The target is large ribosomal subunit protein bL21 from Micrococcales.

Target sequence: MVYAIVRAGGRQEKVSVGDLVTVDRVPGAAGSTIKLPAVMLVDGDKVTTAADELAKVSVEAEVLENIRGKKIVIEKFKNKTGYRKRQGHRSELTRIKVTSIA

Starting minibinder sequence: LQAQENTIRGMIPVIAEFAQQGDDEEVFEELSELALRLIRRMIRLSGDPRFVRLRRRALRGRREADRIIARLRNQ

Folding the sequences together gives this model.
């Protein structure tokens, strides 16, 4: 069985063809195909970790949706007036389906 | 033997990063077992002490990763 370890959204993920994976936001509109850089390829006991061999590996995934995550509040003070400004931020996620490892 | 050593050496940092991530414990275990299986095979087939040293390094890394994972579970 073939699988890869890829970097997506700043994290490592184990992926096989057909997997549904949710990662931190990656560029791409829903319906588009993106490539994920491989850091390891595993085919049973045959393992590839050399960078020049991994450059030949293409891991492709379809972007299914971009999801808005949890709201994060950042507080900002303005001098001695006691003014507080709150800005909301949300972590953003992307759901992908792995379509090929070749 | 250098190619096999290089491959196994390349696996170690990838496995260690899964421990740091803390949410893919099953992947960490699977890759750790794969690496140790490959090392044991090379020890059996070659007898070369480089693979005995790699086994020691891999086991040390696993103990360190287990401590990281336990710490994250207690948060």
């Amino acid at each position: 069985m073939v699988y890869a370890i890829v970097r997506a959204g700043g994290r490592q993920e184990k992926v096989s063809v057909g997997d549904l994976v949710t990662v931190d936001r990656v560029p791409g509109a829903a319906g588009s195909t993106i490539k994920l850089p491989a850091v390891m390829l595993v085919d049973g006991d045959k393992v590839t970790t050399a960078a020049d061999e991994l450059a030949k590996v293409s891991v492709e995934a379809e972007v299914l949706e971009n999801i808005r995550g949890k709201k994060i509040v950042i507080e900002k003070f303005k001098n001695k007036t006691g003014y507080r400004k709150r800005q909301g931020h949300r972590s953003e996620l992307t759901r992908i389906k792995v379509t090929s490892i070749a | 033997l250098q190619a096999q050593e290089n491959t196994i050496r390349g696996m170690i940092p990838v496995i260690a990063e899964f421990a740091q991530q803390g949410d893919d414990e099953e992947v960490f275990e699977e890759l750790s077992e794969l690496a140790l299986r490959l090392i044991r095979r090379m020890i059996r087939l070659s007898g070369d002490p480089r693979f005995v040293r790699l086994r020691r390094r891999a086991l040390r890394g696993r103990r360190e990763a287990d401590r990281i994972i336990a710490r994250l579970r207690n948060q």

All structures and binding outcomes here are computer predictions, not measurements.

## Round 1

The starting design is the first template. Its Gly10 grazes target Thr49, and its Val27 rests against target Lys14. Do glutamine in place of Gly10 and proline in place of Val27 improve or spoil predicted binding?

Result: They seem to do neither. Gln10 packs against Thr49 and Pro27 still meets Lys14, but binder Thr7 loses its backbone hydrogen bond to Thr49. Gains and losses may cancel.

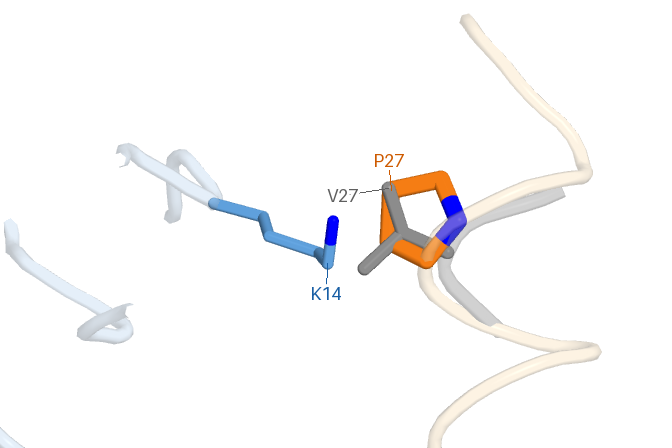
Proline (orange) in place of Val27 (gray), with target Lys14 (blue). These views use one predicted model apiece and draw its polar contacts as dashes; the text counts only contacts that most of the models share.

## Round 2

Binder Gln21 lies against target Arg11 and Gln12, hydrogen bonding to the latter's backbone. What's the verdict on histidine in place of Gln21?

Result: Indifferent, with no real change predicted. His21 makes no lasting contact, suggesting that the glutamine's interactions are dispensable.

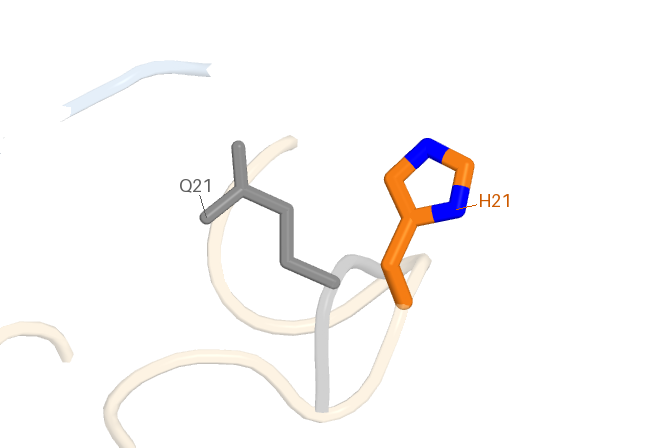
Histidine in place of Gln21, with no target residue close enough to draw.

## Round 3

Binder Asp24 sits near the like-charged target Glu13, while Leu31 touches target Tyr3 and Ile5. Does a variant with asparagine in place of Asp24 and tyrosine in place of Leu31 outperform the template?

Result: No, it is predicted to underperform badly. No reliable binding pose emerges. Removing a repulsion should be benign, so suspicion falls on the bulky tyrosine, though neither mutation is tested alone.

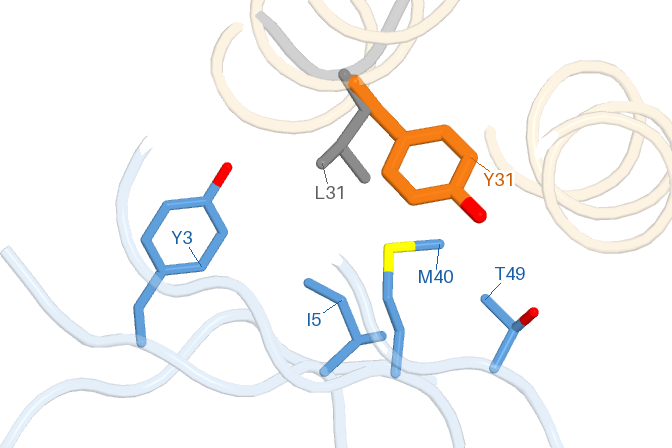
Tyrosine in place of Leu31, overlaid on the template's pose with target Tyr3, Ile5 and Met40.

## Round 4

On the binder's second helix, Leu31 meets target Tyr3 and Ile5, and Leu38 meets target Asp45 and Val47. Do phenylalanine in place of Leu31 and serine in place of Leu38 help or harm?

Result: They greatly harm predicted binding. Phe31 additionally reaches target Met40, but Ser38 loses hold, and binder Arg37 loses its salt bridge to Asp45. Lost hydrophobic packing, aromatic crowding or both could be responsible.

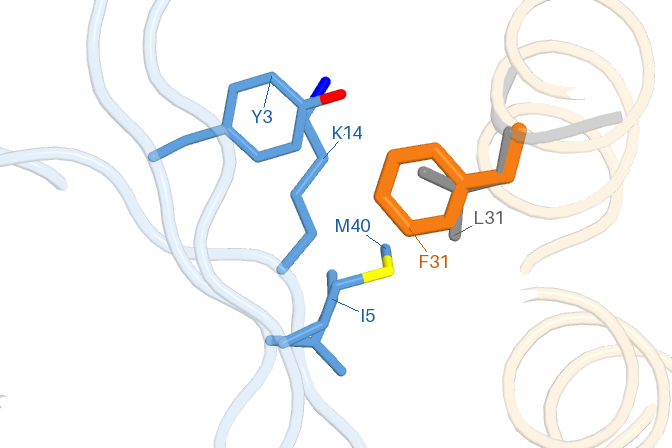
Phenylalanine in place of Leu31, with target Tyr3, Ile5, Lys14 and Met40.

## Round 5

Binder Asp24 neighbors target Glu13, and Leu34 nestles against target Val42, Asp45 and Val47. What's the verdict on tyrosine in place of both Asp24 and Leu34?

Result: Unfavorable, with weaker binding predicted. Tyr24 finds no steady partner. Tyr34 hydrogen bonds to the target backbone at Gly44 and Asp45 but leaves Val42. Binder Arg37, Leu38 and Arg41 lose interactions with Asp45, perhaps displaced by the ring.

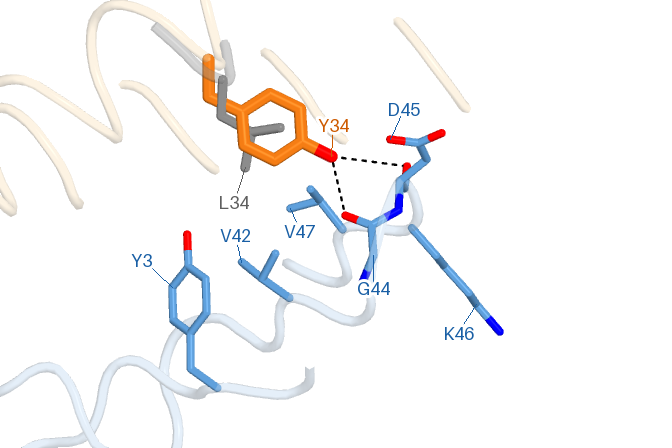
Tyrosine in place of Leu34, with target Val42, Gly44, Asp45 and Val47.

## Round 6

Binder Gly10 only brushes target Thr49. Does serine in place of Gly10 outperform the template?

Result: No, predicted performance is on par. Like glutamine, serine settles against Thr49, while binder Thr7 loses its hydrogen bond there and Val14 leaves target Val39. The trade appears even.

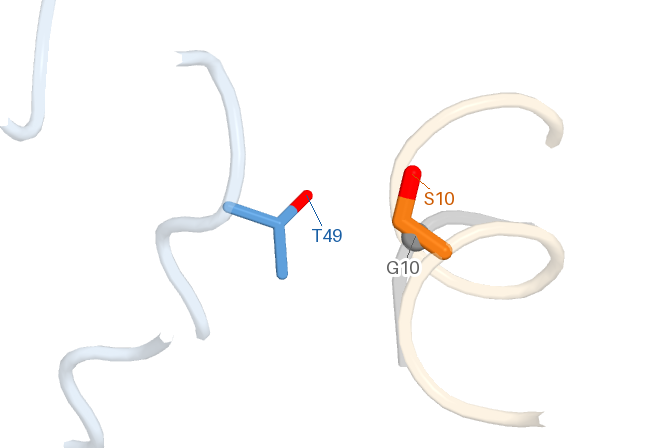
Serine in place of Gly10, with target Thr49.

## Round 7

Binder Val27 leans on target Lys14. Does methionine in place of Val27 tend to improve or spoil binding?

Result: It tends to spoil predicted binding. Met27 also reaches target Tyr3, but binder Glu30 loses its salt bridge to Lys14, Leu31 leaves Tyr3, and Val14 leaves target Ile5. The longer side chain probably disturbs the surrounding fit.

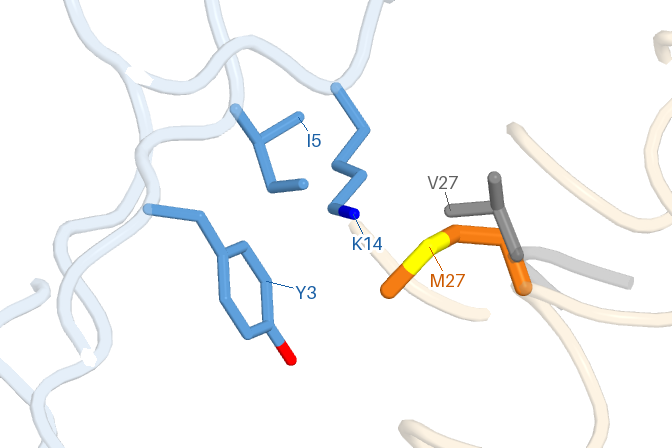
Methionine in place of Val27, with target Tyr3, Ile5 and Lys14.

## Round 8

Binder Asp23 forms a salt bridge with target Arg11, and Leu34 contacts target Val42, Asp45 and Val47. What's the verdict on proline in place of Asp23 with glutamate in place of Leu34?

Result: Unfavorable, as modelled binding weakens. Pro23 gives up the salt bridge, and Glu34 brings negative charge beside Asp45, which loses its pairing with binder Arg41. Either mutation could explain the decline.

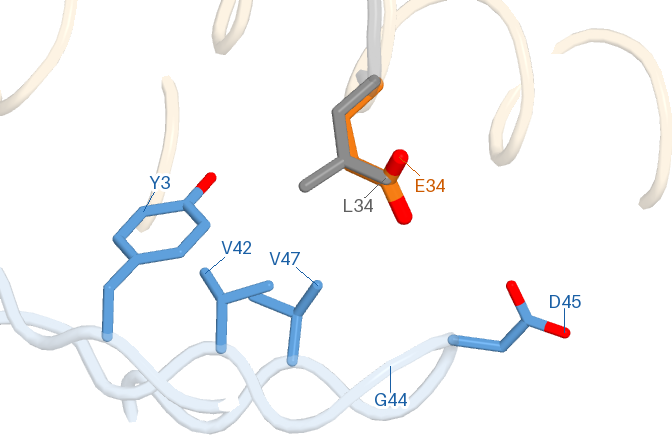
Glutamate in place of Leu34, with target Val42, Asp45 and Val47.

## Round 9

Binder Val27 touches target Lys14, and Arg37 pairs with target Asp45. Does leucine in place of Val27 with proline in place of Arg37 beat the template?

Result: No, predicted binding is far worse. The variant has no dependable pose. Proline lacks the backbone hydrogen needed mid-helix and may distort the second helix, although the leucine could contribute.

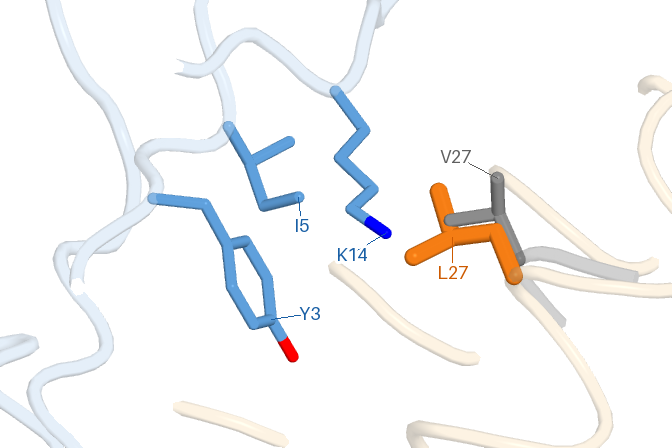
Leucine in place of Val27, with target Tyr3, Ile5 and Lys14.

## Round 10

Binder Met11 packs against target Met40 and Val47, while Asp23 pairs with target Arg11. Do leucine in place of Met11 and tryptophan in place of Asp23 improve or spoil binding?

Result: They spoil computed binding. Leu11 keeps both partners, but Trp23 merely rests on Arg11, and binder Val14 loses target Val39 and Met40. The missing charge pair and looser packing may both matter.

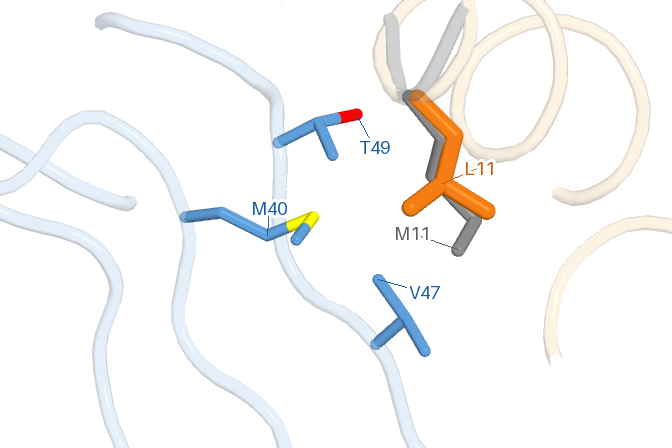
Leucine in place of Met11, with target Met40, Val47 and Thr49.

## Round 11

Binder Arg37 makes a salt bridge with target Asp45. What's the verdict on tyrosine in place of Arg37?

Result: Indifferent, with similar binding expected. Tyr37 lies against Asp45, and binder Arg41 keeps its own salt bridge there, which may suffice.

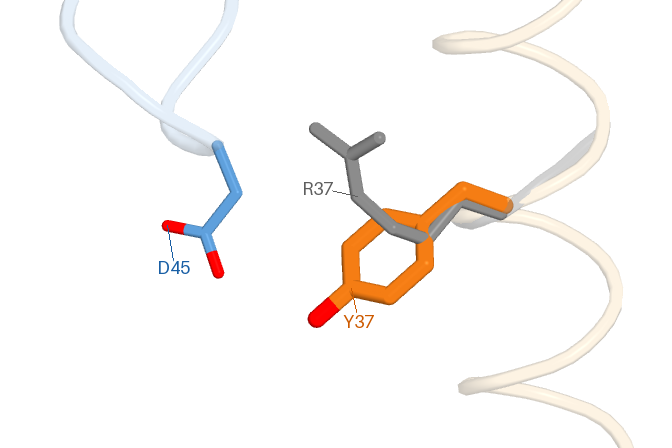
Tyrosine in place of Arg37, with target Asp45.

## Round 12

Binder Val14 sits against target Ile5, Val39 and Met40, with a backbone hydrogen bond to target Gln12. Does leucine in place of Val14 outperform the template?

Result: No, the two are predicted to be level. Leu14 keeps every partner except Ile5, so this hydrophobic patch seems to accept either side chain.

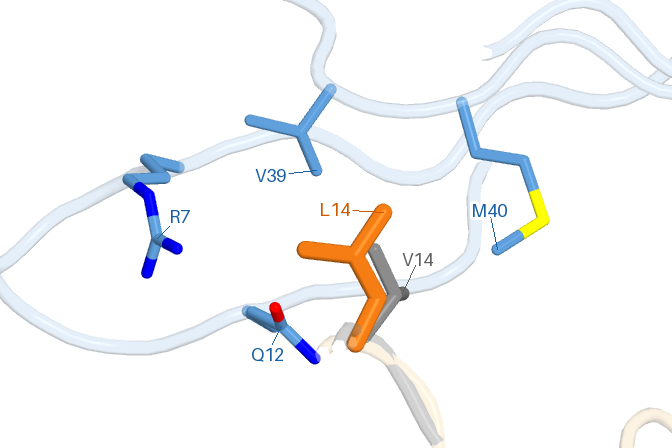
Leucine in place of Val14, with target Arg7, Gln12, Val39 and Met40.

## Round 13

Binder Ile12 has no regular target partner, while Val27 touches target Lys14. Do phenylalanine in place of Ile12 and threonine in place of Val27 help or harm?

Result: They improve predicted binding, and both enter the template. Phe12 stays off the target, Thr27 still meets Lys14, and binder Glu30 gains a hydrogen bond to target Tyr3. Threonine, valine-sized but polar, may suit these charged surroundings, though neither mutation can be credited alone.

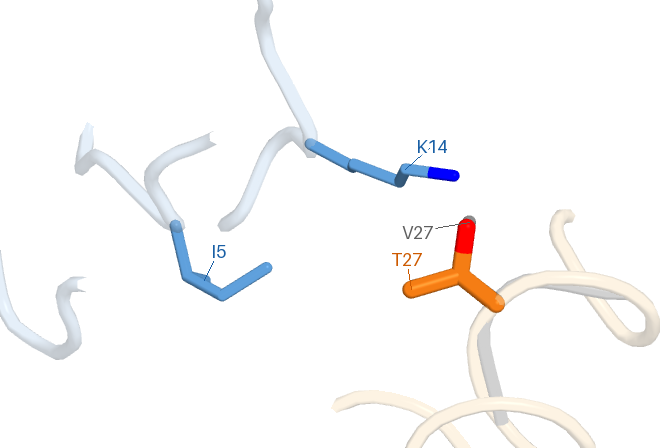
Threonine in place of Val27, with target Ile5 and Lys14.

## Round 14

Glu26, early in the binder's second helix, makes no sustained target contact. What's the verdict on proline in place of Glu26?

Result: Unfavorable, with much weaker binding predicted. No convincing pose is found. Proline may upset the local backbone, but it is tolerated next door at position 27, so the cause is uncertain.

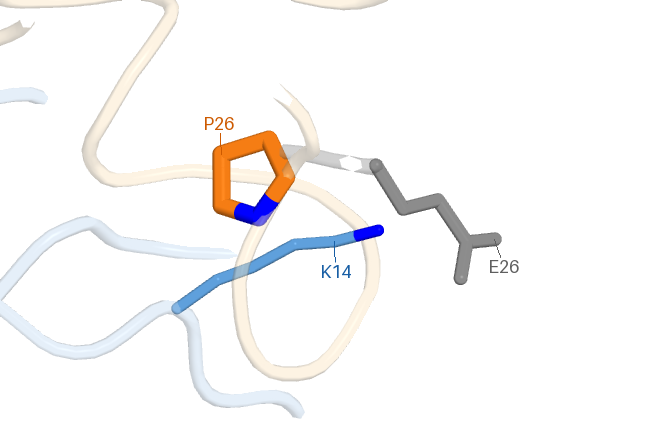
Proline in place of Glu26, overlaid on the template's pose with target Lys14.

## Round 15

Binder Asn6 scarcely reaches target Thr49. Does arginine in place of Asn6 beat the template?

Result: No, computed performance is on par. Arg6 also just skims Thr49, probably too peripheral to matter.

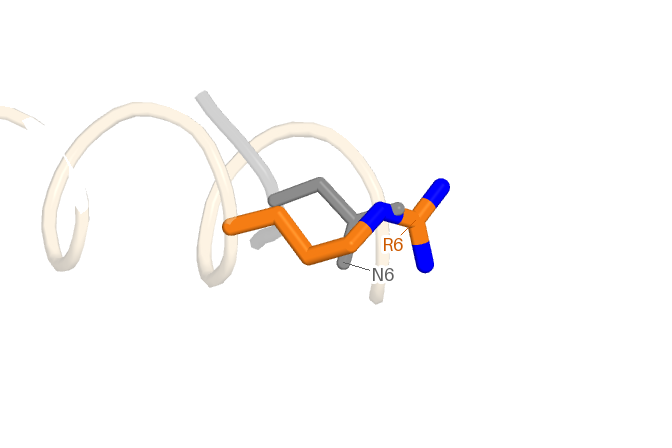
Arginine in place of Asn6, with no target residue near enough to show.

## Round 16

Asp66, on the binder's third helix, has no stable target contact. Does arginine in place of Asp66 improve or spoil binding?

Result: It improves predicted binding and joins the template. Arg66 has no target partner either, so contacts do not explain the gain. The charge reversal might act through the binder's own fold.

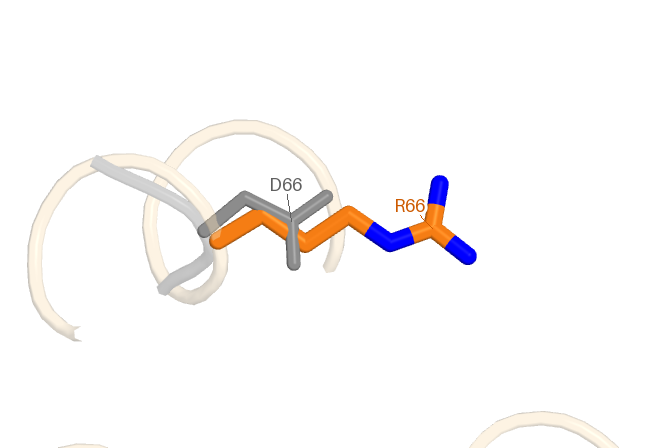
Arginine in place of Asp66, with no target residue within drawing range.

## Round 17

Binder Phe18 packs against target Ile5, Gln12 and Glu13. What's the verdict on tyrosine in place of Phe18?

Result: Unfavorable, with weaker binding expected. Tyr18 gains a hydrogen bond to the backbone of target Lys14 but loses Glu13. Accommodating the hydroxyl may cost more than that bond returns.

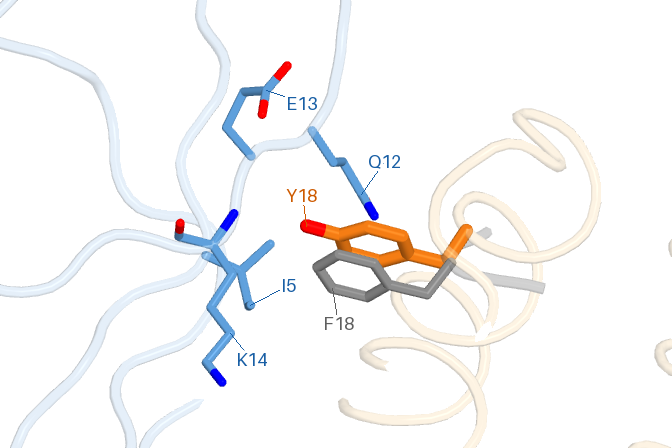
Tyrosine in place of Phe18, with target Ile5, Gln12, Glu13 and Lys14.

## What the predictions favor

The best design carries phenylalanine in place of Ile12, threonine in place of Val27 and arginine in place of Asp66. Its modelled interface is confident, and its predicted binding is far better than the starting design's.

Final sequence: LQAQENTIRGMFPVIAEFAQQGDDEETFEELSELALRLIRRMIRLSGDPRFVRLRRRALRGRREARRIIARLRNQ

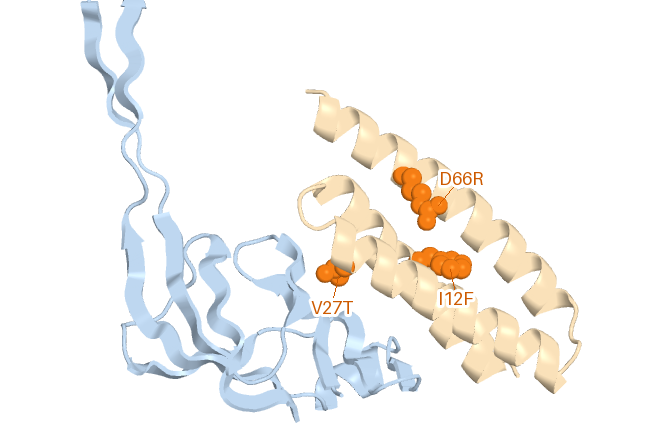
The final complex, with the target pale blue, the binder pale orange and the mutated side chains as orange spheres.

The predictions favor a hydrophobic binder face of Met11, Val14, Phe18, Leu31, Leu34 and Leu38 over the target's strand residues Tyr3, Ile5, Val39, Met40, Val42 and Val47. Position 14 accepts valine or leucine, while position 18 prefers phenylalanine to tyrosine. Complementary charges border this face: binder Glu17, Asp23 and Glu30 meet target Arg7, Arg11 and Lys14 respectively, and binder Arg41 and the replaceable Arg37 meet target Asp45. Binder position 27 suits a compact side chain.

The predictions argue against methionine at 27 and proline at 26. Paired mutations also cast doubt on aromatic rings at 31 or 34, an acid at 34, proline at 37, serine at 38 and losing the charge at 23.